Mutating a minibinder against a Streptomyces N-acetyltransferase

The target is an N-acetyltransferase from Streptomyces: MSGLRELLNRRFRSPHGTVRFHLDAPRGEAAGPRVLVFLDADDRTVGQLDHQVCGVCSAAFVRNIAVASHWQGRGVGREALTLLLDLAPGHRWSTSRQSTEGRGFFAALAEETGVDFVERGGRCPHMSTRA

The starting minibinder is: MSEKIVIEIVEIPKSVLEELEKSGEIKKVDPKDVDVPEEVYNLVEKSGYSLYLGEYEGRKIYVLVKLEKDGRARLIVVDPPSQ

This is the structural model for those sequences.
């Protein structure tokens, strides 16, 4: 039995808590918009995380996070953002306006990770497309 | 704009990781010896992951591994854009 094949064919995954992520990688553009798309076992989109990361300023921005209602409460958003924290270590994070549910989500994640997600903290100049 | 990188996160017992390595299904590599996406490079150089190469359906894949204190391993499996 091939363990890697079984792992990728979801034998080792939790059937109710495991999603795949597709990350668009912007070519040669620092701090451009990126989307982390969440997919279930059948390649159906179950959410996404719109964001930007600037390595020059060590700053990151969450524009939007959306999770399908039947996947909410299962830690998908937490897993997705935790992945981004690993991809952008030591960055300062800000967000757009947070909903009531969003404030609870970011507060819990901030307590867990020590990262402060500053609501309306803004984007760095490299994240802006306006000259 | 859109080069897509498929990323999967899996947590497994350390013993399962060891079996994957012993079977040759993954092989530890130095990121300097492989042409890796910037995201993979950052995971290794800045976030404490080790880089392994594996193969799935005839494609090379990156397996980023970080050992956790509870006897488990966090795997980030990265399937780079195909040609």
């Amino acid at each position: 039995m091939s363990g890697l094949r079984e792992l990728l064919n979801r034998r080792f995954r939790s059937p109710h808590g495991t999603v795949r992520f597709h990350l668009d990688a912007p070519r040669g553009e620092a701090a451009g918009p990126r989307v982390l798309v969440f997919l279930d076992a059948d390649d159906r989109t179950v959410g996404q995380l719109d964001h930007q990361v600037c390595g020059v300023c060590s700053a990151a921005f969450v524009r939007n996070i959306a999770v399908a209602s039947h996947w909410q409460g299962r830690g998908v958003g937490r897993e997705a953002l935790t992945l981004l924290l690993d991809l952008a270590p030591g960055h300062r994070w800000s967000t757009s306006r947070q909903s009531t549910e969003g404030r609870g989500f970011f507060a819990a994640l901030a307590e867990e990770t020590g990262v402060d997600f500053v609501e309306r903290g803004g984007r760095c100049p490299h994240m802006s497309t306006r000259a | 704009m859109s080069e897509k990188i498929v990323i999967e996160i899996v947590e497994i017992p350390k013993s399962v990781l060891e079996e994957l390595e012993k079977s040759g299904e993954i092989k530890k590599v130095d990121p300097k010896d492989v042409d890796v996406p910037e995201e993979v490079y950052n995971l290794v150089e800045k976030s404490g992951y080790s880089l392994y190469l594996g193969e799935y359906e005839g494609r090379k894949i990156y397996v980023l591994v970080k050992l956790e204190k509870d006897g488990r391993a966090r795997l980030i499996v990265v399937d780079p854009p195909s040609q």

All structures and binding changes described here are computed predictions rather than laboratory measurements.

1. What does I12->L do in the binder's first strand? It is predicted to be neutral, so the starting design remains the reference, the best design so far and the one each round builds on. Leucine rests against target L7 just as isoleucine does, although binder V10 loses touch with that residue. The two similar hydrophobic side chains appear interchangeable here.

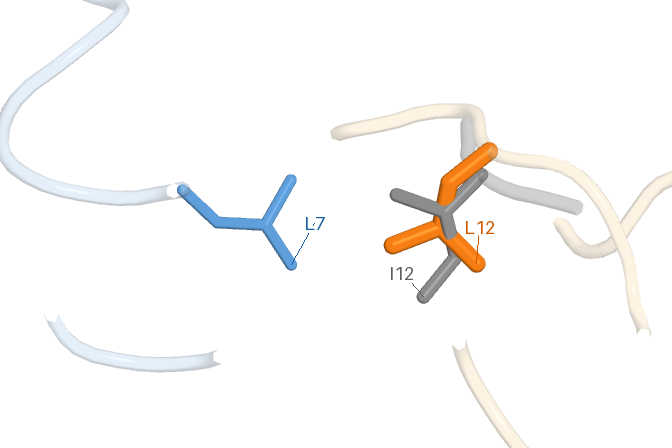
I12->L beside target L7, with the old side chain in gray, the new one in orange and the target in blue. Here and below, any dashes link polar atoms that lie close in one sampled model; the description keeps to bonds found in a majority of the models.

2. How does S47->Y fare in a binder loop? It ranks far lower and is discarded. Serine sits against target D86 and hydrogen bonds to its backbone, whereas the tyrosine variant cannot be placed reliably on the target. A bulky ring may not fit where a small hydroxyl approaches so closely.

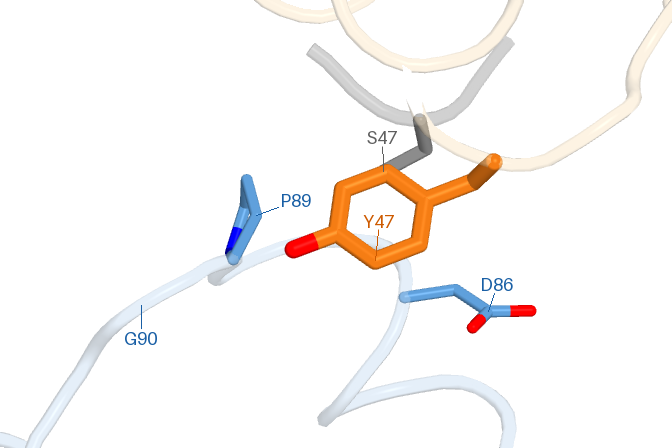
S47->Y with target D86, P89 and G90.

3. What about I5->K/N42->E, in the first strand and second helix? Predicted affinity is about the same, and the reference stays. Lysine keeps the backbone hydrogen bond to target L23, which needs no particular side chain, while position 42 gives up a marginal contact with target L87. The binder shifts, gaining a salt bridge from its E11 to target R78 but losing packing against target L7, among other changes that may cancel out.

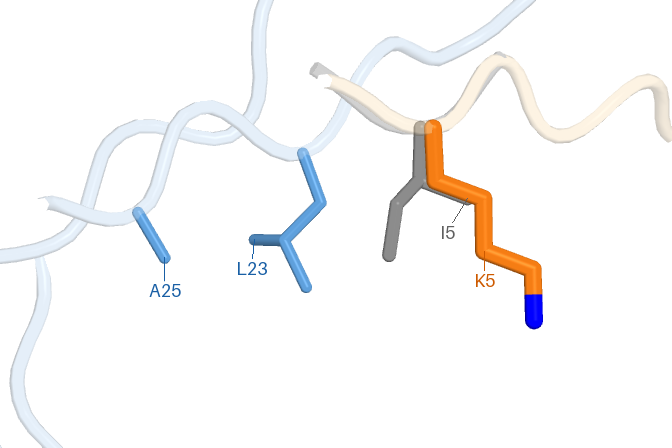
I5->K with target L23 and A25.

4. What follows from E3->I, early in the first strand? Predicted affinity is higher, and this design becomes the reference. Isoleucine retains the backbone hydrogen bond to target A25 and still lies against target R27. The glutamate's salt bridge to R27 is gone, but binder E39 now forms one. A plausible reading is that isoleucine covers the arginine's hydrocarbon stem while the second helix supplies the opposite charge.

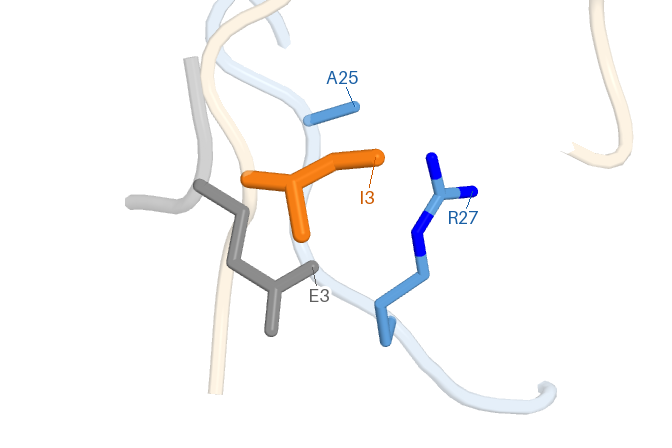
E3->I with target A25 and R27.

5. How does the first strand respond to I5->K/E8->I? The pair is predicted to be strongly deleterious and is dropped. Position 5 trades its backbone pairing with target L23 for a hydrogen bond to target H22. Isoleucine at 8 touches target R11, F12 and R20 but cannot make the glutamate's salt bridges to those arginines, and binder I3 loses its hold on target A25 and R27. Since lysine at 5 is tolerated in round 3, suspicion falls on position 8, though neither mutation is isolated.

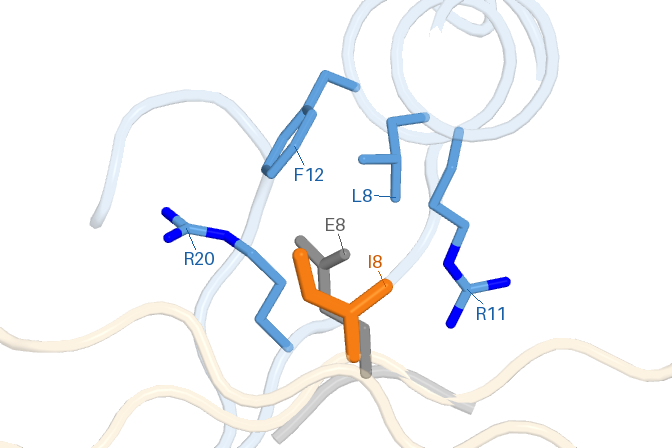
E8->I with target L8, R11, F12 and R20.

6. What happens with I7->K, midway along that strand? The design ranks far lower, leaving the reference in place. Isoleucine pairs its backbone with target F21 and leans on target L83; lysine does neither and only grazes target R20. The binder moves, and its backbone bonds to target A25 and R27 disappear too. A charge is probably poorly accommodated on this hydrophobic patch.

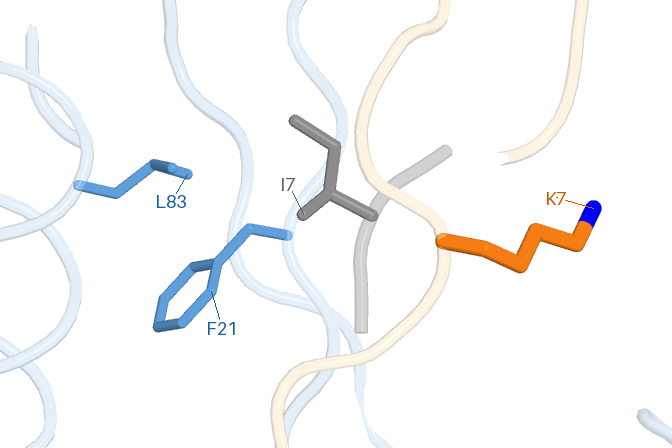
I7->K with target F21 and L83.

7. Where does the aromatic pair I3->W/I12->Y rank? It ranks lower and is not kept. Tryptophan merely brushes target D24, A25 and P26, without the isoleucine's backbone bond to A25 or its contact with target R27. Binder M1 and E39 also lose their bonds to R27, while position 12 switches from target L7 to L8. The loosened strand end is a likely cause, but the tyrosine may contribute.

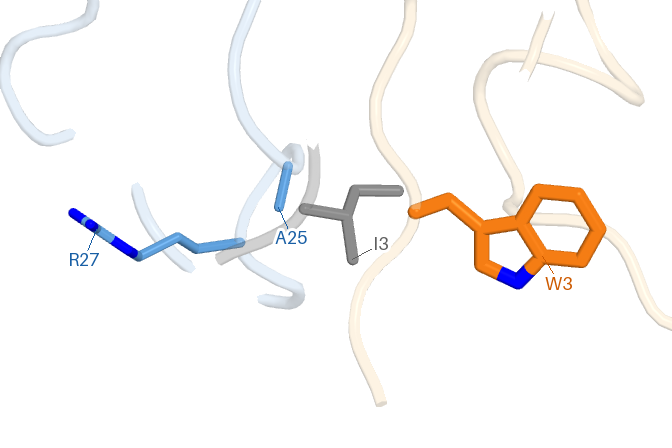
I3->W with target A25 and R27.

8. Does E25->S, in a binder loop, change the picture? It is predicted to be neutral, and the reference keeps its glutamate. That residue hydrogen bonds to target S2 and the backbone of target G3, whereas the shorter serine only skims target M1, G3 and L4. These polar contacts at the target's N-terminus seem to add little, perhaps because water can readily replace them.

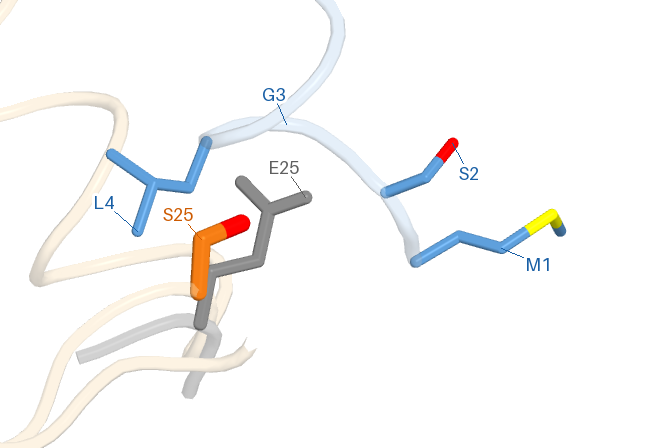
E25->S with target M1, S2, G3 and L4.

9. What comes of M1->Q/K66->Y, at the binder's N-terminus and in its third strand? Predicted affinity is lower, so both mutations are set aside. Glutamine preserves the methionine's backbone bond to target R27. The lysine lies just within reach of target D86, and tyrosine finds no lasting partner. Losing a positive charge near that aspartate might matter, but contacts are gained elsewhere, including a salt bridge from binder E8 to target R5, and the contacts do not clearly explain the result.

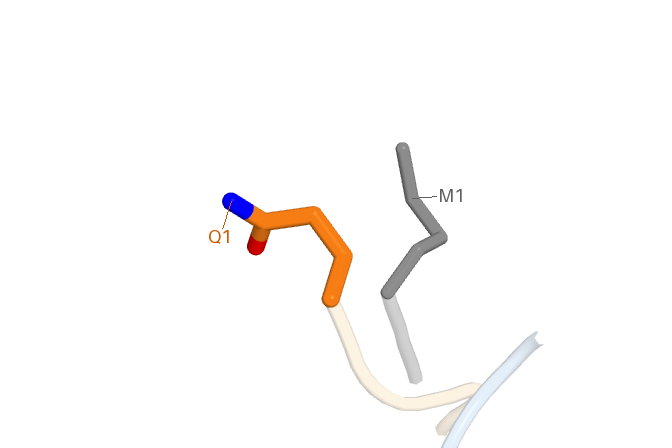
M1->Q, with no target residue near enough to be drawn.

10. And I7->V/G58->L, in the first strand and a loop? The pair is predicted to be beneficial, and both mutations enter the reference. Valine keeps the backbone bond to target F21 and now nestles against that residue instead of target L83. Binder K66 gains a salt bridge to target D86, although binder E11 comes near the like-charged target E79. Position 58 makes no stable target contact before or after, which points toward valine as the cause, but an indirect effect of leucine cannot be excluded.

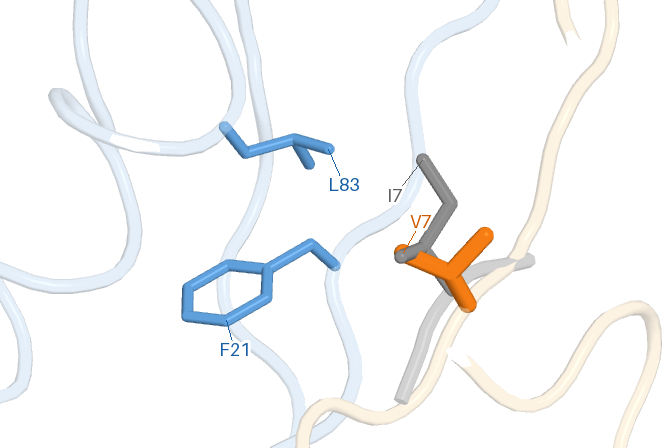
I7->V with target F21 and L83.

11. How does E39->N play out in the second helix? It ranks lower, and glutamate stays. Asparagine still touches target L87, but this shorter, uncharged side chain cannot form the salt bridge to target R27. That link, which appears in round 4, therefore seems to be worth keeping.

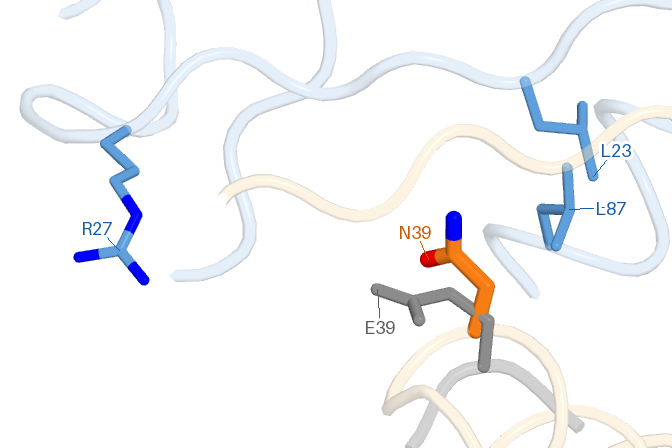
E39->N with target L23, R27 and L87.

12. What is the effect of the loop mutation I26->Y? It is predicted to be deleterious and is rejected. Tyrosine settles against target L4, which isoleucine scarcely reaches in the reference, while binder L20 loses contact with target G3. The ring may make its own contact at the expense of the surrounding fit.

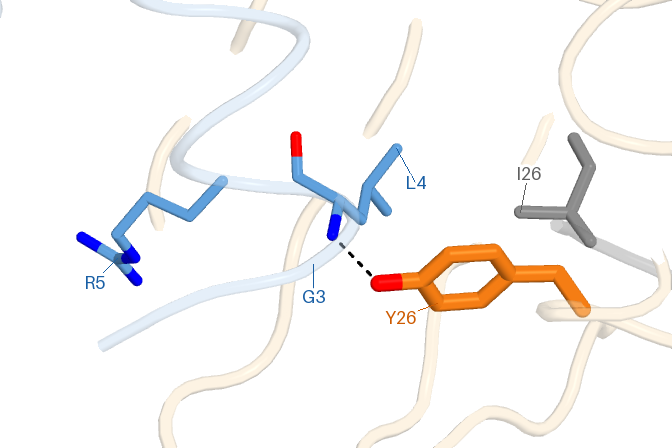
I26->Y with target G3, L4 and R5.

13. Does E8->Q, which removes a charge from the first strand, make a difference? Predicted affinity is essentially unchanged, and the reference stands. The glutamate lies against target T18 and R20, while glutamine makes only glancing contact with these and with target L8 and V19. In this reference the glutamate forms no salt bridge, which may be why a neutral polar residue of similar size can stand in.

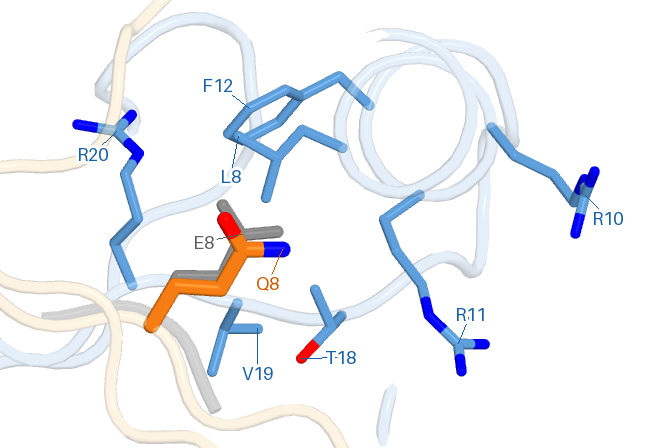
E8->Q with surrounding target residues, including L8, T18, V19 and R20.

14. What does I5->L do in the same strand? It ranks higher and becomes the new reference. The backbone bond to target L23 persists, and leucine also reaches target L87. Elsewhere, binder E8 leaves target R20 and binder R74 approaches the like-charged target R78, neither an obvious help. The gain probably comes from shape: leucine branches farther from the backbone than isoleucine, which may suit the reach to L87.

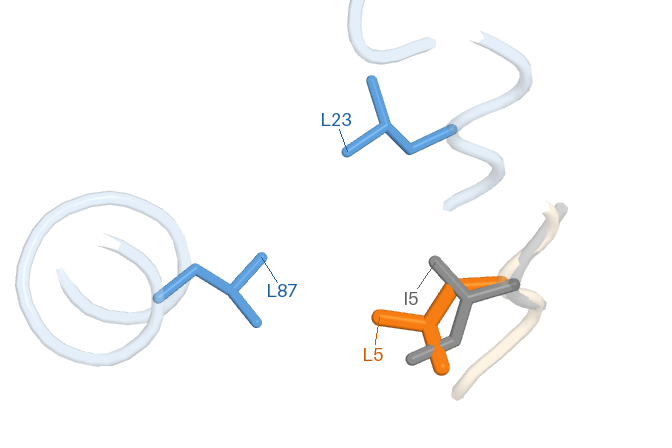
I5->L with target L23 and L87.

15. How does I3->K compare with this reference? Its predicted affinity is lower, so isoleucine remains. Lysine holds the backbone bond to target A25 but gives up packing against target L23 and R27. Binder M1 and S2 lose their hydrogen bonds to R27, and binder L5 parts from target L87. Repulsion from the arginine may contribute, but glutamate also ranks below isoleucine here, suggesting a preference for a compact hydrophobic side chain over either charge.

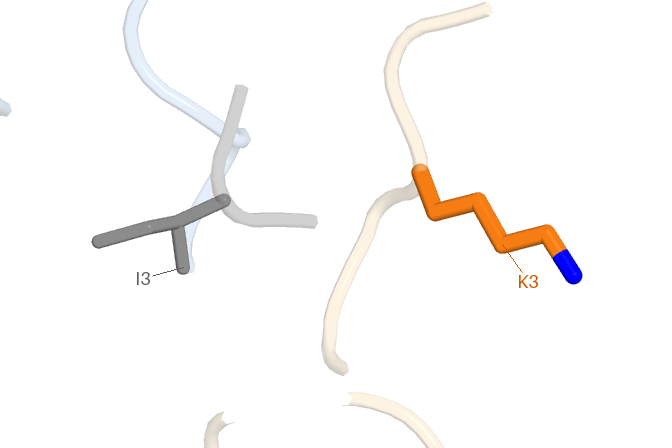
I3->K, with the old binder laid onto the new pose and no target residue close enough to draw.

16. What happens when E8->L/V77->E alters the first and fourth strands together? Predicted affinity is far lower, and neither mutation is retained. Leucine loses the glutamate's hydrogen bond and packing with target T18 and only grazes target R5. At position 77, hydrophobic contact with target L8 gives way to a salt bridge with target R5. The new bridge evidently does not compensate, though the cost could come from either mutation or both.

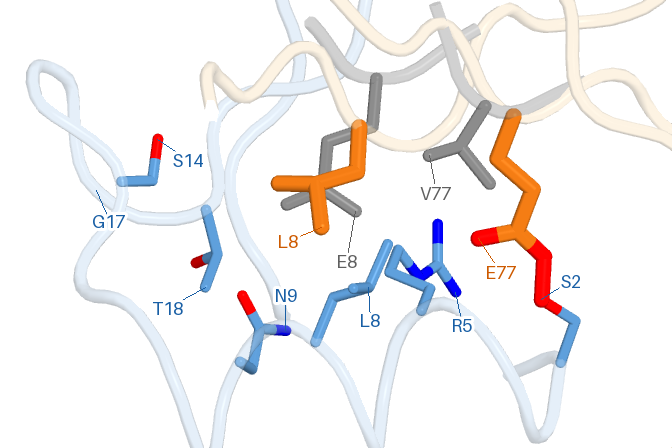
E8->L/V77->E with nearby target residues, including R5, L8, N9 and T18.

17. What of S2->K/K46->G, in the first strand and second helix? The pair ranks lower, and the reference is unchanged. Position 2 loses its backbone hydrogen bond to target R27, and binder M1 and I3 lose their backbone pairing as well. Glycine hardly reaches target P89, on which the original lysine rests. Either a frayed strand end or the missing side chain could be responsible, and glycine also tends to destabilize helices.

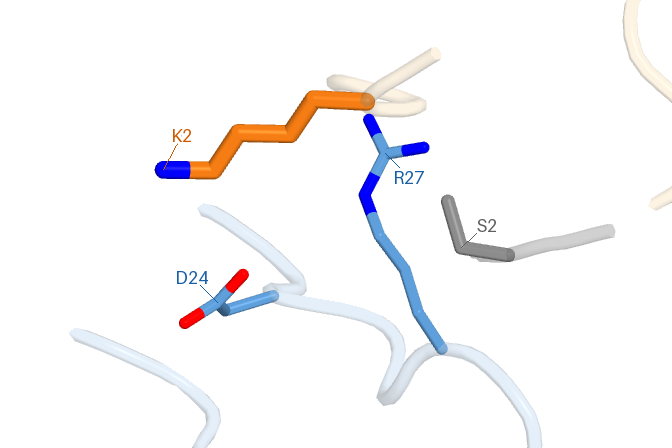
S2->K with target D24 and R27, the old binder laid onto the new pose.

18. How does E39->D fare, with the same charge on a shorter side chain? It is predicted to be deleterious and is not adopted. Aspartate keeps the contact with target L87 but loses the salt bridge to target R27, and binder M1 and S2 also let go of that arginine. Taken with the asparagine in round 11, this suggests that the bridge needs glutamate's reach as well as its charge.

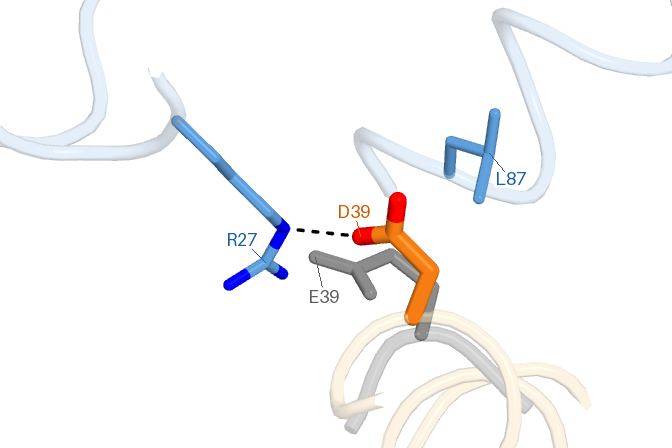
E39->D with target R27 and L87.

19. What does V6->E bring to the first strand? It is predicted to be neutral, so valine stays. Valine lies against target H22, whereas glutamate hydrogen bonds to it and forms a salt bridge with target R20. Further bridges link binder K4 to target D24 and binder E8 to target R11. These additions may only repay the cost of taking charged groups out of water.

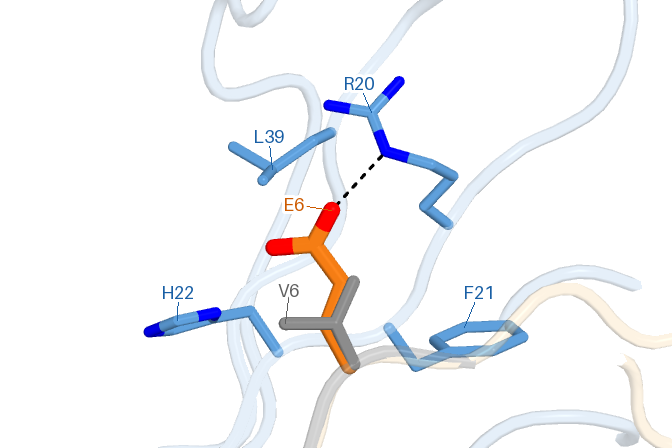
V6->E with target R20, F21, H22 and L39.

The best design overall is the reference from round 14, carrying E3->I/I5->L/I7->V/G58->L. It ranks far higher than the start, and its interface is predicted with confidence.

Its sequence is: MSIKLVVEIVEIPKSVLEELEKSGEIKKVDPKDVDVPEEVYNLVEKSGYSLYLGEYELRKIYVLVKLEKDGRARLIVVDPPSQ

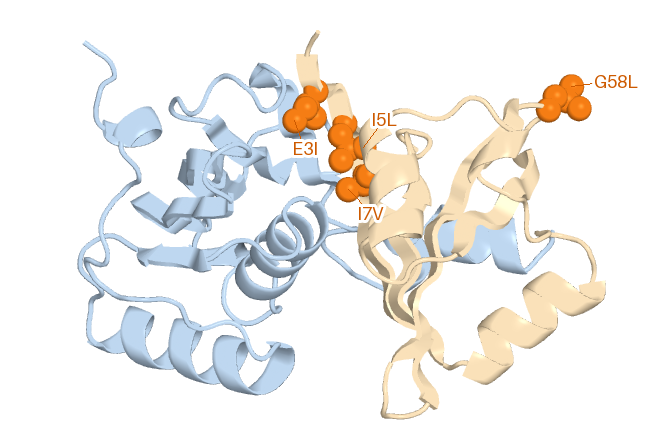
The final complex, with the target in pale blue, the binder in pale orange and the side chains changed by E3->I/I5->L/I7->V/G58->L as orange spheres.

What, then, does this target want from a binder? The predictions favor an N-terminal strand whose backbone pairs with target F21, L23, A25 and R27, supported by modestly sized hydrophobic side chains. These are isoleucine at binder position 3 against target L23 and R27, leucine at 5 against target L87, and valine at 7 against target F21, although valine's benefit is never separated from that of G58->L.

Around that strand, the predictions favor glutamate at binder position 39 to reach target R27, and a small serine at 47 beside the backbone of target D86. Evidence from paired mutations suggests, less firmly, keeping position 8 polar, position 77 hydrophobic against target L8, and lysines at 46 and 66 near target P89 and D86.

They disfavor lysine at binder positions 3 and 7, a shorter side chain at 39, tyrosine at 26 or 47, and possibly tryptophan at 3. Extra salt bridges around position 6 bring no predicted gain, and the hydrogen bonds at 25 appear dispensable. Preserving the strand pairing and refining the hydrophobic fit beside it is expected to do more than simply adding polar contacts.